The antibody Fv examined here covers a mostly helical surface of human small ribosomal subunit protein uS9, where leucines and tyrosines lie among charged side chains.

The target sequence is: PSKGPLQSVQVFGRKKTATAVAHCKRGNGLIKVNGRPLEMIEPRTLQYKLLEPVLLLGKERFAGVDIRVRVKGGGHVAQIYAIRQSISKALVAYYQKYVDEASKKEIKDILIQYDRTLLVADPRRCESKKFGGPGARARYQKSYR

The starting design is: VH: QVQLQESGPGLVKPSETLSLTCTVSGFSVSDSFVHWVRQAPGKGLEWLGVILSGGVTRYNTPFTSRLTISVDTSKNQFSLKLSSVTAADTAVYYCARQEDYFIDHWGQGTLVTVSS VL: EIVLTQSPDFQSVTPKEKVTITCRASQSVSSYLHWYQQKPDQSPKLLIKHASELLSGIPSRFSGSGSGTDFTLTINSLEAEDAATYYCQQTYSYPWTFGQGTKLEIK

Computed backbone of the complex, before any changes:
């Protein structure tokens, strides 16, 4: 039986039509995507992007959680960006809810200073068609506002 | 092919700044994480720090006040500066590329001797 | 800081014998423990990643095992070219650290 499964959060990462759902719970530092270790996700030429949240923060900051990601939709590249966003958001959300505001702020600041797309959508690309009203053009105009 | 090559002065006077350059080929500095590791003569390997592809650095604790690792994307080069050196800083210095969670390619190393 | 302690520090070995080198971490590193070989006057060379995954081009006489805190590098039937210093490295937690090294010499 696991210890403390009640401490959990669920967040989403998105890029184009790719959606990654991350479930982060109290755990022992496990990070898996669709059942595979993070470092095994293709394509290898973008592996560095996937490892960035972990390497920026250090695996120690992840040592108290298990993060399981399911990713669907989009191409392989879009999935990489969705996954990295979901992992980053999951850790920030977990710290906000179950740790403390100072630690959460430190983590959030490190990630945003490095690459804003770890936590927020890339404004140069329109919101996913999945969220849009009629037509992608309407969402494109809204992104400029 | 991936290659890393360290260069810089082989002799540095005490209290001055050790400055090294790592020139790389076969990969872009903007898509990689590069580590600096040193080895005192007859001693083991000592991790100095890493620079991530976005320019963020992590340094080993004893070096946080003296070490600067930087990148020049236009020259496809990494740099190491270690200030206020002493004889204890005499070592072979390596730059090395990370893949996954390990180092997969090392430069040939360059010996830096700190002596008056 | 995670300290890696290798054993032995030094070993003189007859060719074709089996050699075992251990690496013990002061706290769990999961499987983020890697083995490097360094021959005299050369740069280190990665042999085994993630405790047990042998790199392409490394002779099959090398193997690794372990997880958590206790790790072993084994050389089955030592060859003369295996005379080198061997280092374990953990990449679980900053600062990344190396073991102190194990030097193998051929009798």
């Amino acid at each position: 039986p696991s210890k403390g499964p009640l401490q959990s959060v669920q967040v989403f990462g998105r890029k184009k039509t790719a959606t990654a759902v991350a479930h982060c719970k109290r755990g022992n530092g496990l990070i898996k995507v669709n059942g595979r270790p993070l470092e095994m996700i293709e394509p290898r030429t973008l592996q560095y992007k996937l490892l960035e949240p972990v390497l920026l923060l250090g695996k120690e900051r992840f040592a108290g959680v298990d993060i399981r990601v399911r990713v669907k939709g989009g191409g392989h590249v879009a999935q990489i960006y969705a996954i990295r966003q979901s992992i980053s958001k999951a850790l920030v959300a977990y710290y906000q809810k179950y740790v403390d505001e100072a630690s959460k702020k430190e983590i959030k600041d490190i990630l945003i200073q490095y690459d804003r797309t770890l936590l927020v959508a890339d404004p140069r690309r329109c919101e996913s068609k999945k969220f849009g009203g009629p037509g992608a053009r309407a969402r494109y105009q809204k992104s400029y506002r | 092919q991936v290659q890393l090559q360290e260069s810089g002065p082989g002799l540095v006077k005490p209290s001055e700044t050790l400055s090294l350059t790592c020139t790389v080929s076969g990969f872009s500095v903007s898509d990689s994480f590069v580590h600096w590791v040193r080895q005192a003569p007859g001693k083991g390997l000592e991790w100095l720090g890493v620079i991530l592809s976005g320019g963020v650095t992590r340094y080993n604790t004893p070096f946080t006040s003296r070490l600067t690792i930087s990148v020049d994307t236009s020259k496809n080069q990494f740099s190491l500066k270690l200030s206020s050196v002493t004889a204890a800083d005499t070592a072979v210095y390596y730059c090395a590329r990370q893949e996954d969670y390990f180092i997969d390619h090392w430069g040939q190393g360059t010996l830096v001797t700190v002596s008056s | 800081e995670i300290v890696l302690t290798q054993s032995p520090d030094f070993q003189s070995v007859t060719p074709k014998e089996k050699v075992t080198i251990t690496c013990r971490a002061s706290q769990s590193v999961s499987s983020y423990l890697h083995w490097y070989q360094q021959k005299p006057d050369q740069s280190p060379k990665l042999l085994i990643k993630h405790a047990s995954e042998l790199l392409s081009g490394i002779p099959s006489r090398f193997s690794g095992s372990g997880s958590g805190t206790d790790f072993t590098l084994t050389i089955n039937s030592l060859e003369a070219e295996d005379a080198a210093t061997y280092y374990c490295q953990q990449t679980y937690s900053y600062p990344w650290t190396f073991g102190q090294g194990t030097k193998l010499e051929i009798k």

Residues are numbered sequentially along each chain, not by an antibody scheme. All structures are modeled, so every effect on binding is a prediction rather than a measurement.

At the start, heavy-chain F33, L52 and Y101 and light-chain Y94 gather around target L55, while heavy-chain D31 and F33 lie against target Y48. Each step makes one or more replacements in the parent, the best design so far, and is compared with it.

Step 1 combines heavy-chain L52I and R58F in CDR-H2, heavy-chain Q98L in CDR-H3 and light-chain Y94L in CDR-L3. Computed binding goes down sharply. In the parent, heavy-chain L52 rests on target L55 and L56, and heavy-chain Q98 grazes target L55. Heavy-chain R58 and light-chain Y94 hydrogen-bond to the target backbone at L56 and L55, respectively, which their new side chains could not do. The variant cannot be placed reliably on the target, however, and no single replacement can be blamed. The starting design remains the parent.

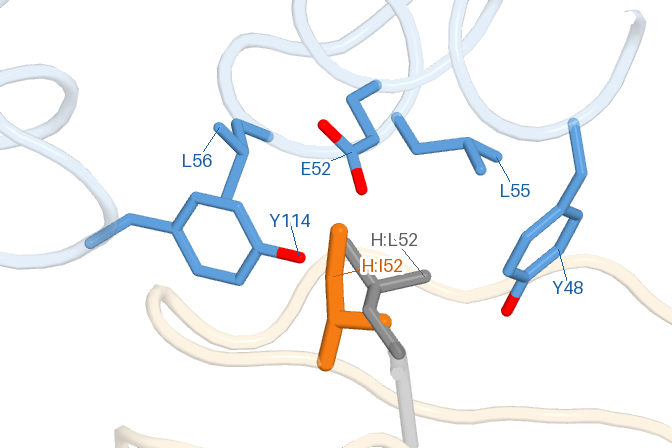
Heavy-chain L52I is shown with the old side chain in gray, the new one in orange, and target Y48, E52, L55, L56 and Y114 in blue. Only one of the repeated predictions is pictured each time, with dashes for its possible hydrogen bonds; the description keeps to bonds found in a majority of the models.

Step 2 combines heavy-chain L52M, D100Y and Y101L with light-chain Y32D. Computed binding goes up sharply. In CDR-H3, heavy-chain D100 makes a backbone hydrogen bond to target Q47 but holds a negative charge near target E39. Tyrosine removes that charge and lies against target L38, E39 and L51, and light-chain K49 gains a salt bridge to target E39. In CDR-L1, light-chain D32 keeps the tyrosine's contact with target K59 and adds a salt bridge.

Heavy-chain M52 still meets target L55 and L56, and heavy-chain L101 retains target L51, V54 and K59, though some nearby contacts are lost. Better charge matching and added packing plausibly explain the gain, but this step cannot divide the credit. All four replacements are carried forward.

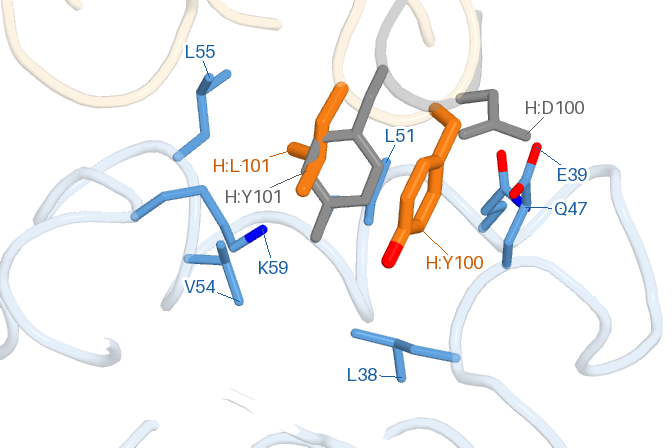
Heavy-chain Y101L and D100Y are shown with target L38, E39, Q47, L51, V54, L55 and K59.

In step 3, heavy-chain F102Y in CDR-H3 sends computed binding up slightly. Phenylalanine only just reaches target E39, whereas the added hydroxyl forms a hydrogen bond with it, a likely source of the small gain. The tyrosine is kept.

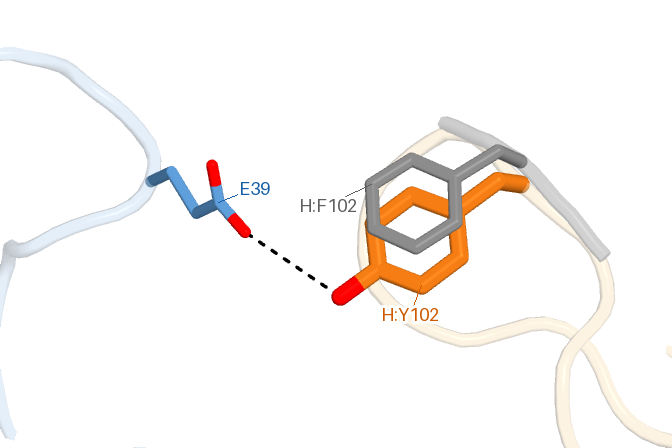
Heavy-chain F102Y is shown beside target E39.

Step 4 makes heavy-chain Y100P, and computed binding goes far down. Proline touches target Y48 and L51 but gives up the tyrosine's contacts with target L38 and E39, and heavy-chain D31 loses its hold on target Y48. The missing aromatic ring probably matters, and proline's constrained backbone may also reshape the loop. The parent stands.

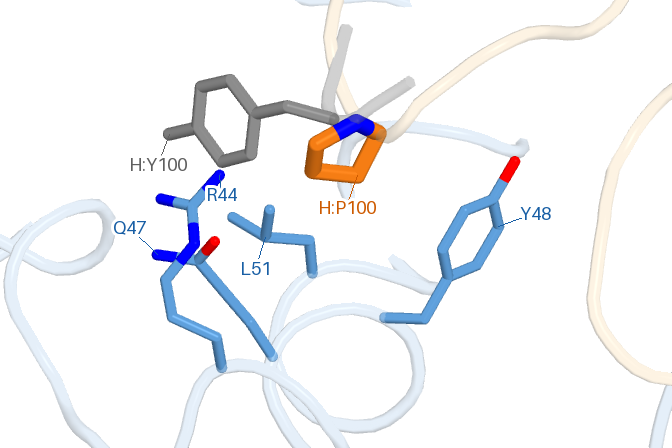
Heavy-chain Y100P is shown with target R44, Q47, Y48 and L51, the old binder laid onto the new pose.

With heavy-chain D31T in CDR-H1, step 5 moves computed binding up a little. Aspartate both touches target Y48 and hydrogen-bonds to it, while threonine keeps only the packing. The contacts do not explain the gain, although a neutral side chain may be easier to shield from water against an aromatic ring. Threonine joins the parent.

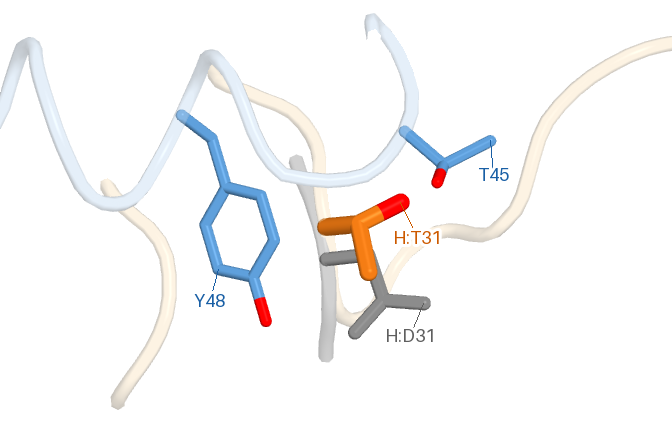
Heavy-chain D31T is shown near target T45 and Y48.

Step 6 introduces light-chain Y94F, and computed binding edges up. Removing the hydroxyl costs the hydrogen bond to the backbone of target L55 and a contact with target G58, but the ring stays against target L55. Elsewhere, heavy-chain M52 reaches target Y114 and light-chain H50 hydrogen-bonds to target E39, while heavy-chain R58 loses its bond to the target backbone. The benefit may come from this wider adjustment. The replacement is retained.

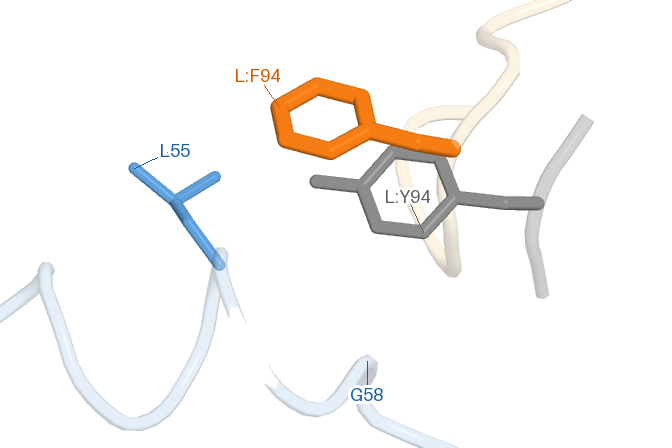
Light-chain Y94F is shown with target L55 and G58.

Heavy-chain S53G in CDR-H2, step 7, leaves computed binding about the same. The serine side chain hydrogen-bonds to target E52 and Y114, whereas glycine keeps only a backbone bond to target Y114. The side-chain bonds seem to add little, perhaps because water can satisfy the same groups. The parent keeps serine.

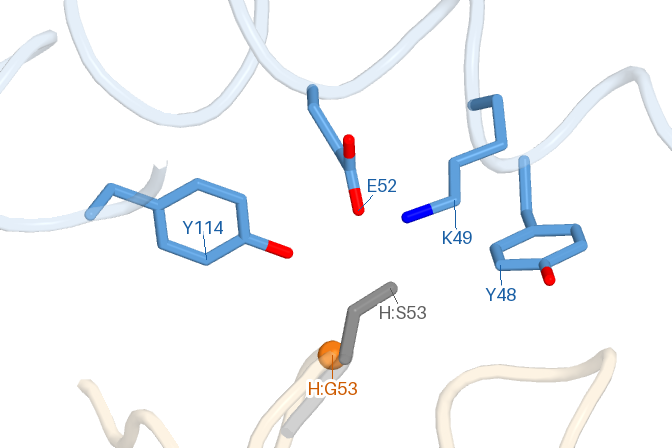
Heavy-chain S53G is shown among target Y48, K49, E52 and Y114.

Step 8 tests heavy-chain E99F in CDR-H3, and computed binding holds level. A salt bridge with target R44 gives way to packing against target R44 and Q47. The two kinds of contact may be of similar value here, though small changes elsewhere blur the comparison. Glutamate stays.

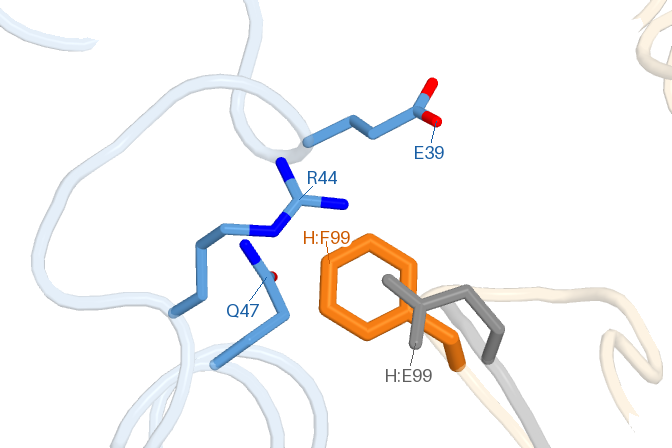
Heavy-chain E99F is shown with target E39, R44 and Q47.

After heavy-chain T31H in step 9, computed binding is essentially unchanged. Histidine leans on target Y48 as threonine does, consistent with a position where packing suffices and the exact shape matters little. The replacement is not adopted.

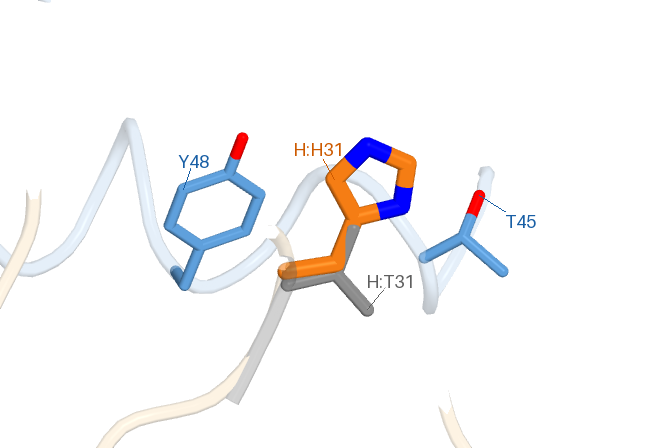
Heavy-chain T31H is shown near target T45 and Y48.

Step 10 joins heavy-chain E99Y, Y100W and Y102N to light-chain Y92D, and computed binding goes down steeply. In the parent, the three heavy-chain residues together reach target L38, E39, R44 and L51, while light-chain Y92 in CDR-L3 lies along target K59 and E60. Tryptophan might crowd its site, or aspartate might repel target E60, but the model gives no dependable arrangement in which to check either idea. All four are discarded.

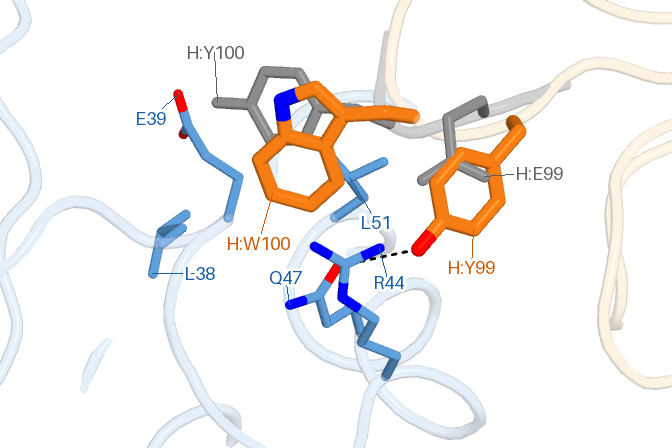
Heavy-chain Y100W and E99Y are shown with target L38, E39, R44, Q47 and L51.

In step 11, light-chain Y92F makes no appreciable difference to computed binding. Phenylalanine preserves the packing on target K59 and E60 and the main-chain hydrogen bond to target K59. It adds a similar bond to target E60 and a contact with target A63, without evident benefit. The hydroxyl appears dispensable, but the parent retains tyrosine.

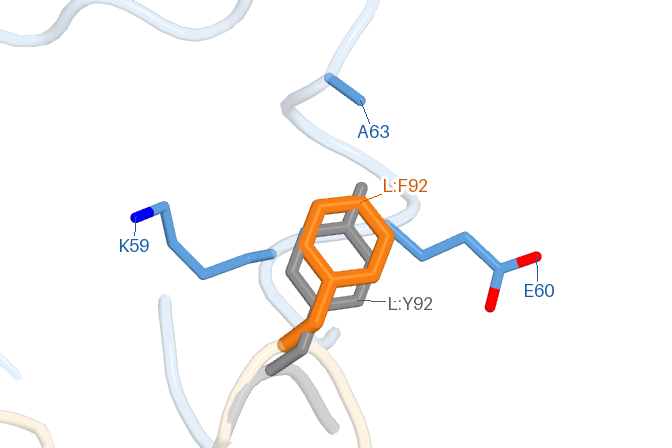
Light-chain Y92F is shown with target K59, E60 and A63.

Step 12 reverses a charge with light-chain D32R. Computed binding goes down by a wide margin. The salt bridge to target K59 disappears and the antibody sits differently, with arginine only brushing target L56, I110 and Y114. Exchanging attraction to the lysine for repulsion is the likely cause. Aspartate is kept.

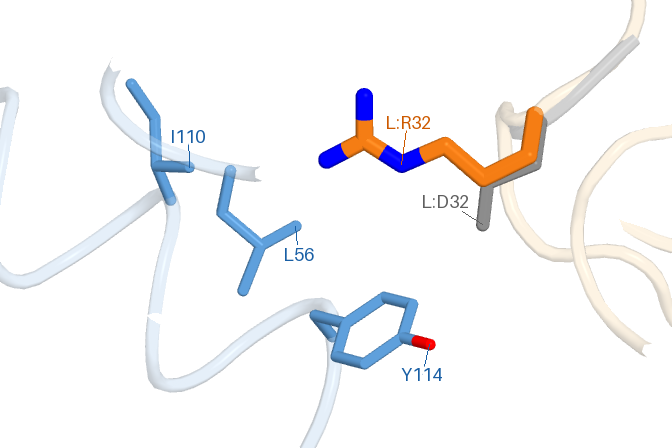
Light-chain D32R is shown with target L56, I110 and Y114, the old binder laid onto the new pose.

Heavy-chain Y100S, step 13, takes computed binding far down. Serine makes a backbone hydrogen bond to target Q47, as the original aspartate does, but loses the packing on target L38, E39 and L51. Heavy-chain M52 also loses contacts. Since serine has neither aspartate's charge nor proline's rigidity, the result suggests that tyrosine's broad packing surface is valuable in itself. The parent is unchanged.

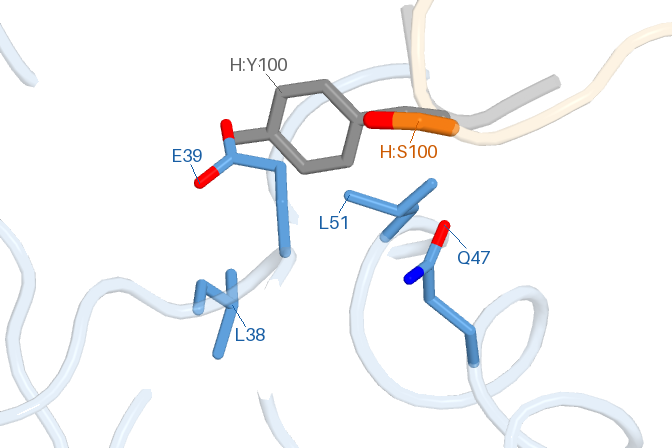
Heavy-chain Y100S is shown with target L38, E39, Q47 and L51.

Step 14 makes heavy-chain L101D, and computed binding goes down heavily. In the parent, leucine nestles against target L51 and L55. Aspartate instead pairs with target K59, the antibody shifts, and heavy-chain F33 leaves target Y48 and L55. A new salt bridge apparently cannot repay the loss of this hydrophobic packing, and leucine stays.

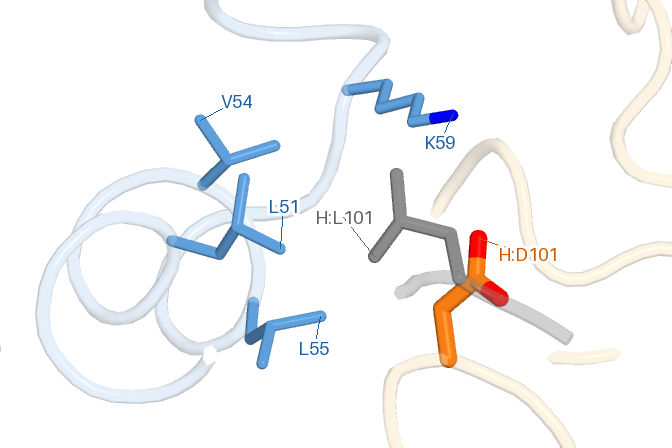
Heavy-chain L101D is shown with target L51, V54, L55 and K59.

The best design overall is the parent established in step 6, carrying heavy-chain D31T, L52M, D100Y, Y101L and F102Y with light-chain Y32D and Y94F. Its computed binding is far above that of the start, and its interface is modeled with confidence.

Its sequence is: VH: QVQLQESGPGLVKPSETLSLTCTVSGFSVSTSFVHWVRQAPGKGLEWLGVIMSGGVTRYNTPFTSRLTISVDTSKNQFSLKLSSVTAADTAVYYCARQEYLYIDHWGQGTLVTVSS VL: EIVLTQSPDFQSVTPKEKVTITCRASQSVSSDLHWYQQKPDQSPKLLIKHASELLSGIPSRFSGSGSGTDFTLTINSLEAEDAATYYCQQTYSFPWTFGQGTKLEIK

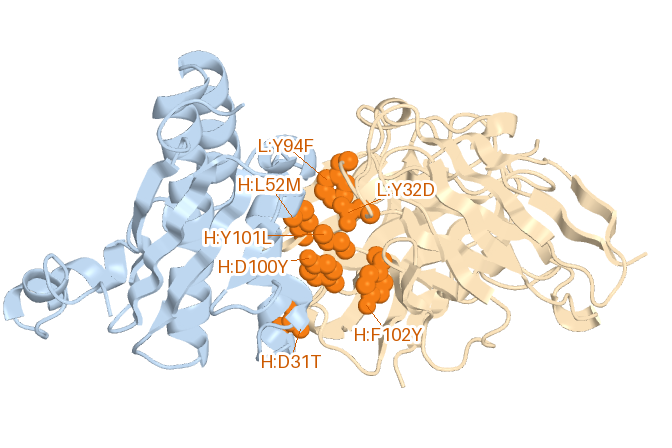
The whole final complex is shown with the target in pale blue, the binder in pale orange, and side chains that differ from the start as orange spheres.

For this target, the predictions favor a binder that covers the leucine patch and complements the charges around it. The clearest preferences are a tyrosine at heavy-chain 100 against target L38, E39 and L51, a hydrophobic residue such as leucine at heavy-chain 101 against target L51 and L55, and an acidic residue at light-chain 32 facing target K59. Heavy-chain F33 and M52 and light-chain F94 complete the nonpolar cover of target L55, while light-chain K49 and H50 meet target E39.

Smaller predicted gains come from threonine at heavy-chain 31, tyrosine at heavy-chain 102 and phenylalanine at light-chain 94. Heavy-chain 53 and 99 and light-chain 92 tolerate the single replacements tried. The predictions argue against serine or proline at heavy-chain 100, a negative charge at heavy-chain 101 and a positive charge at light-chain 32.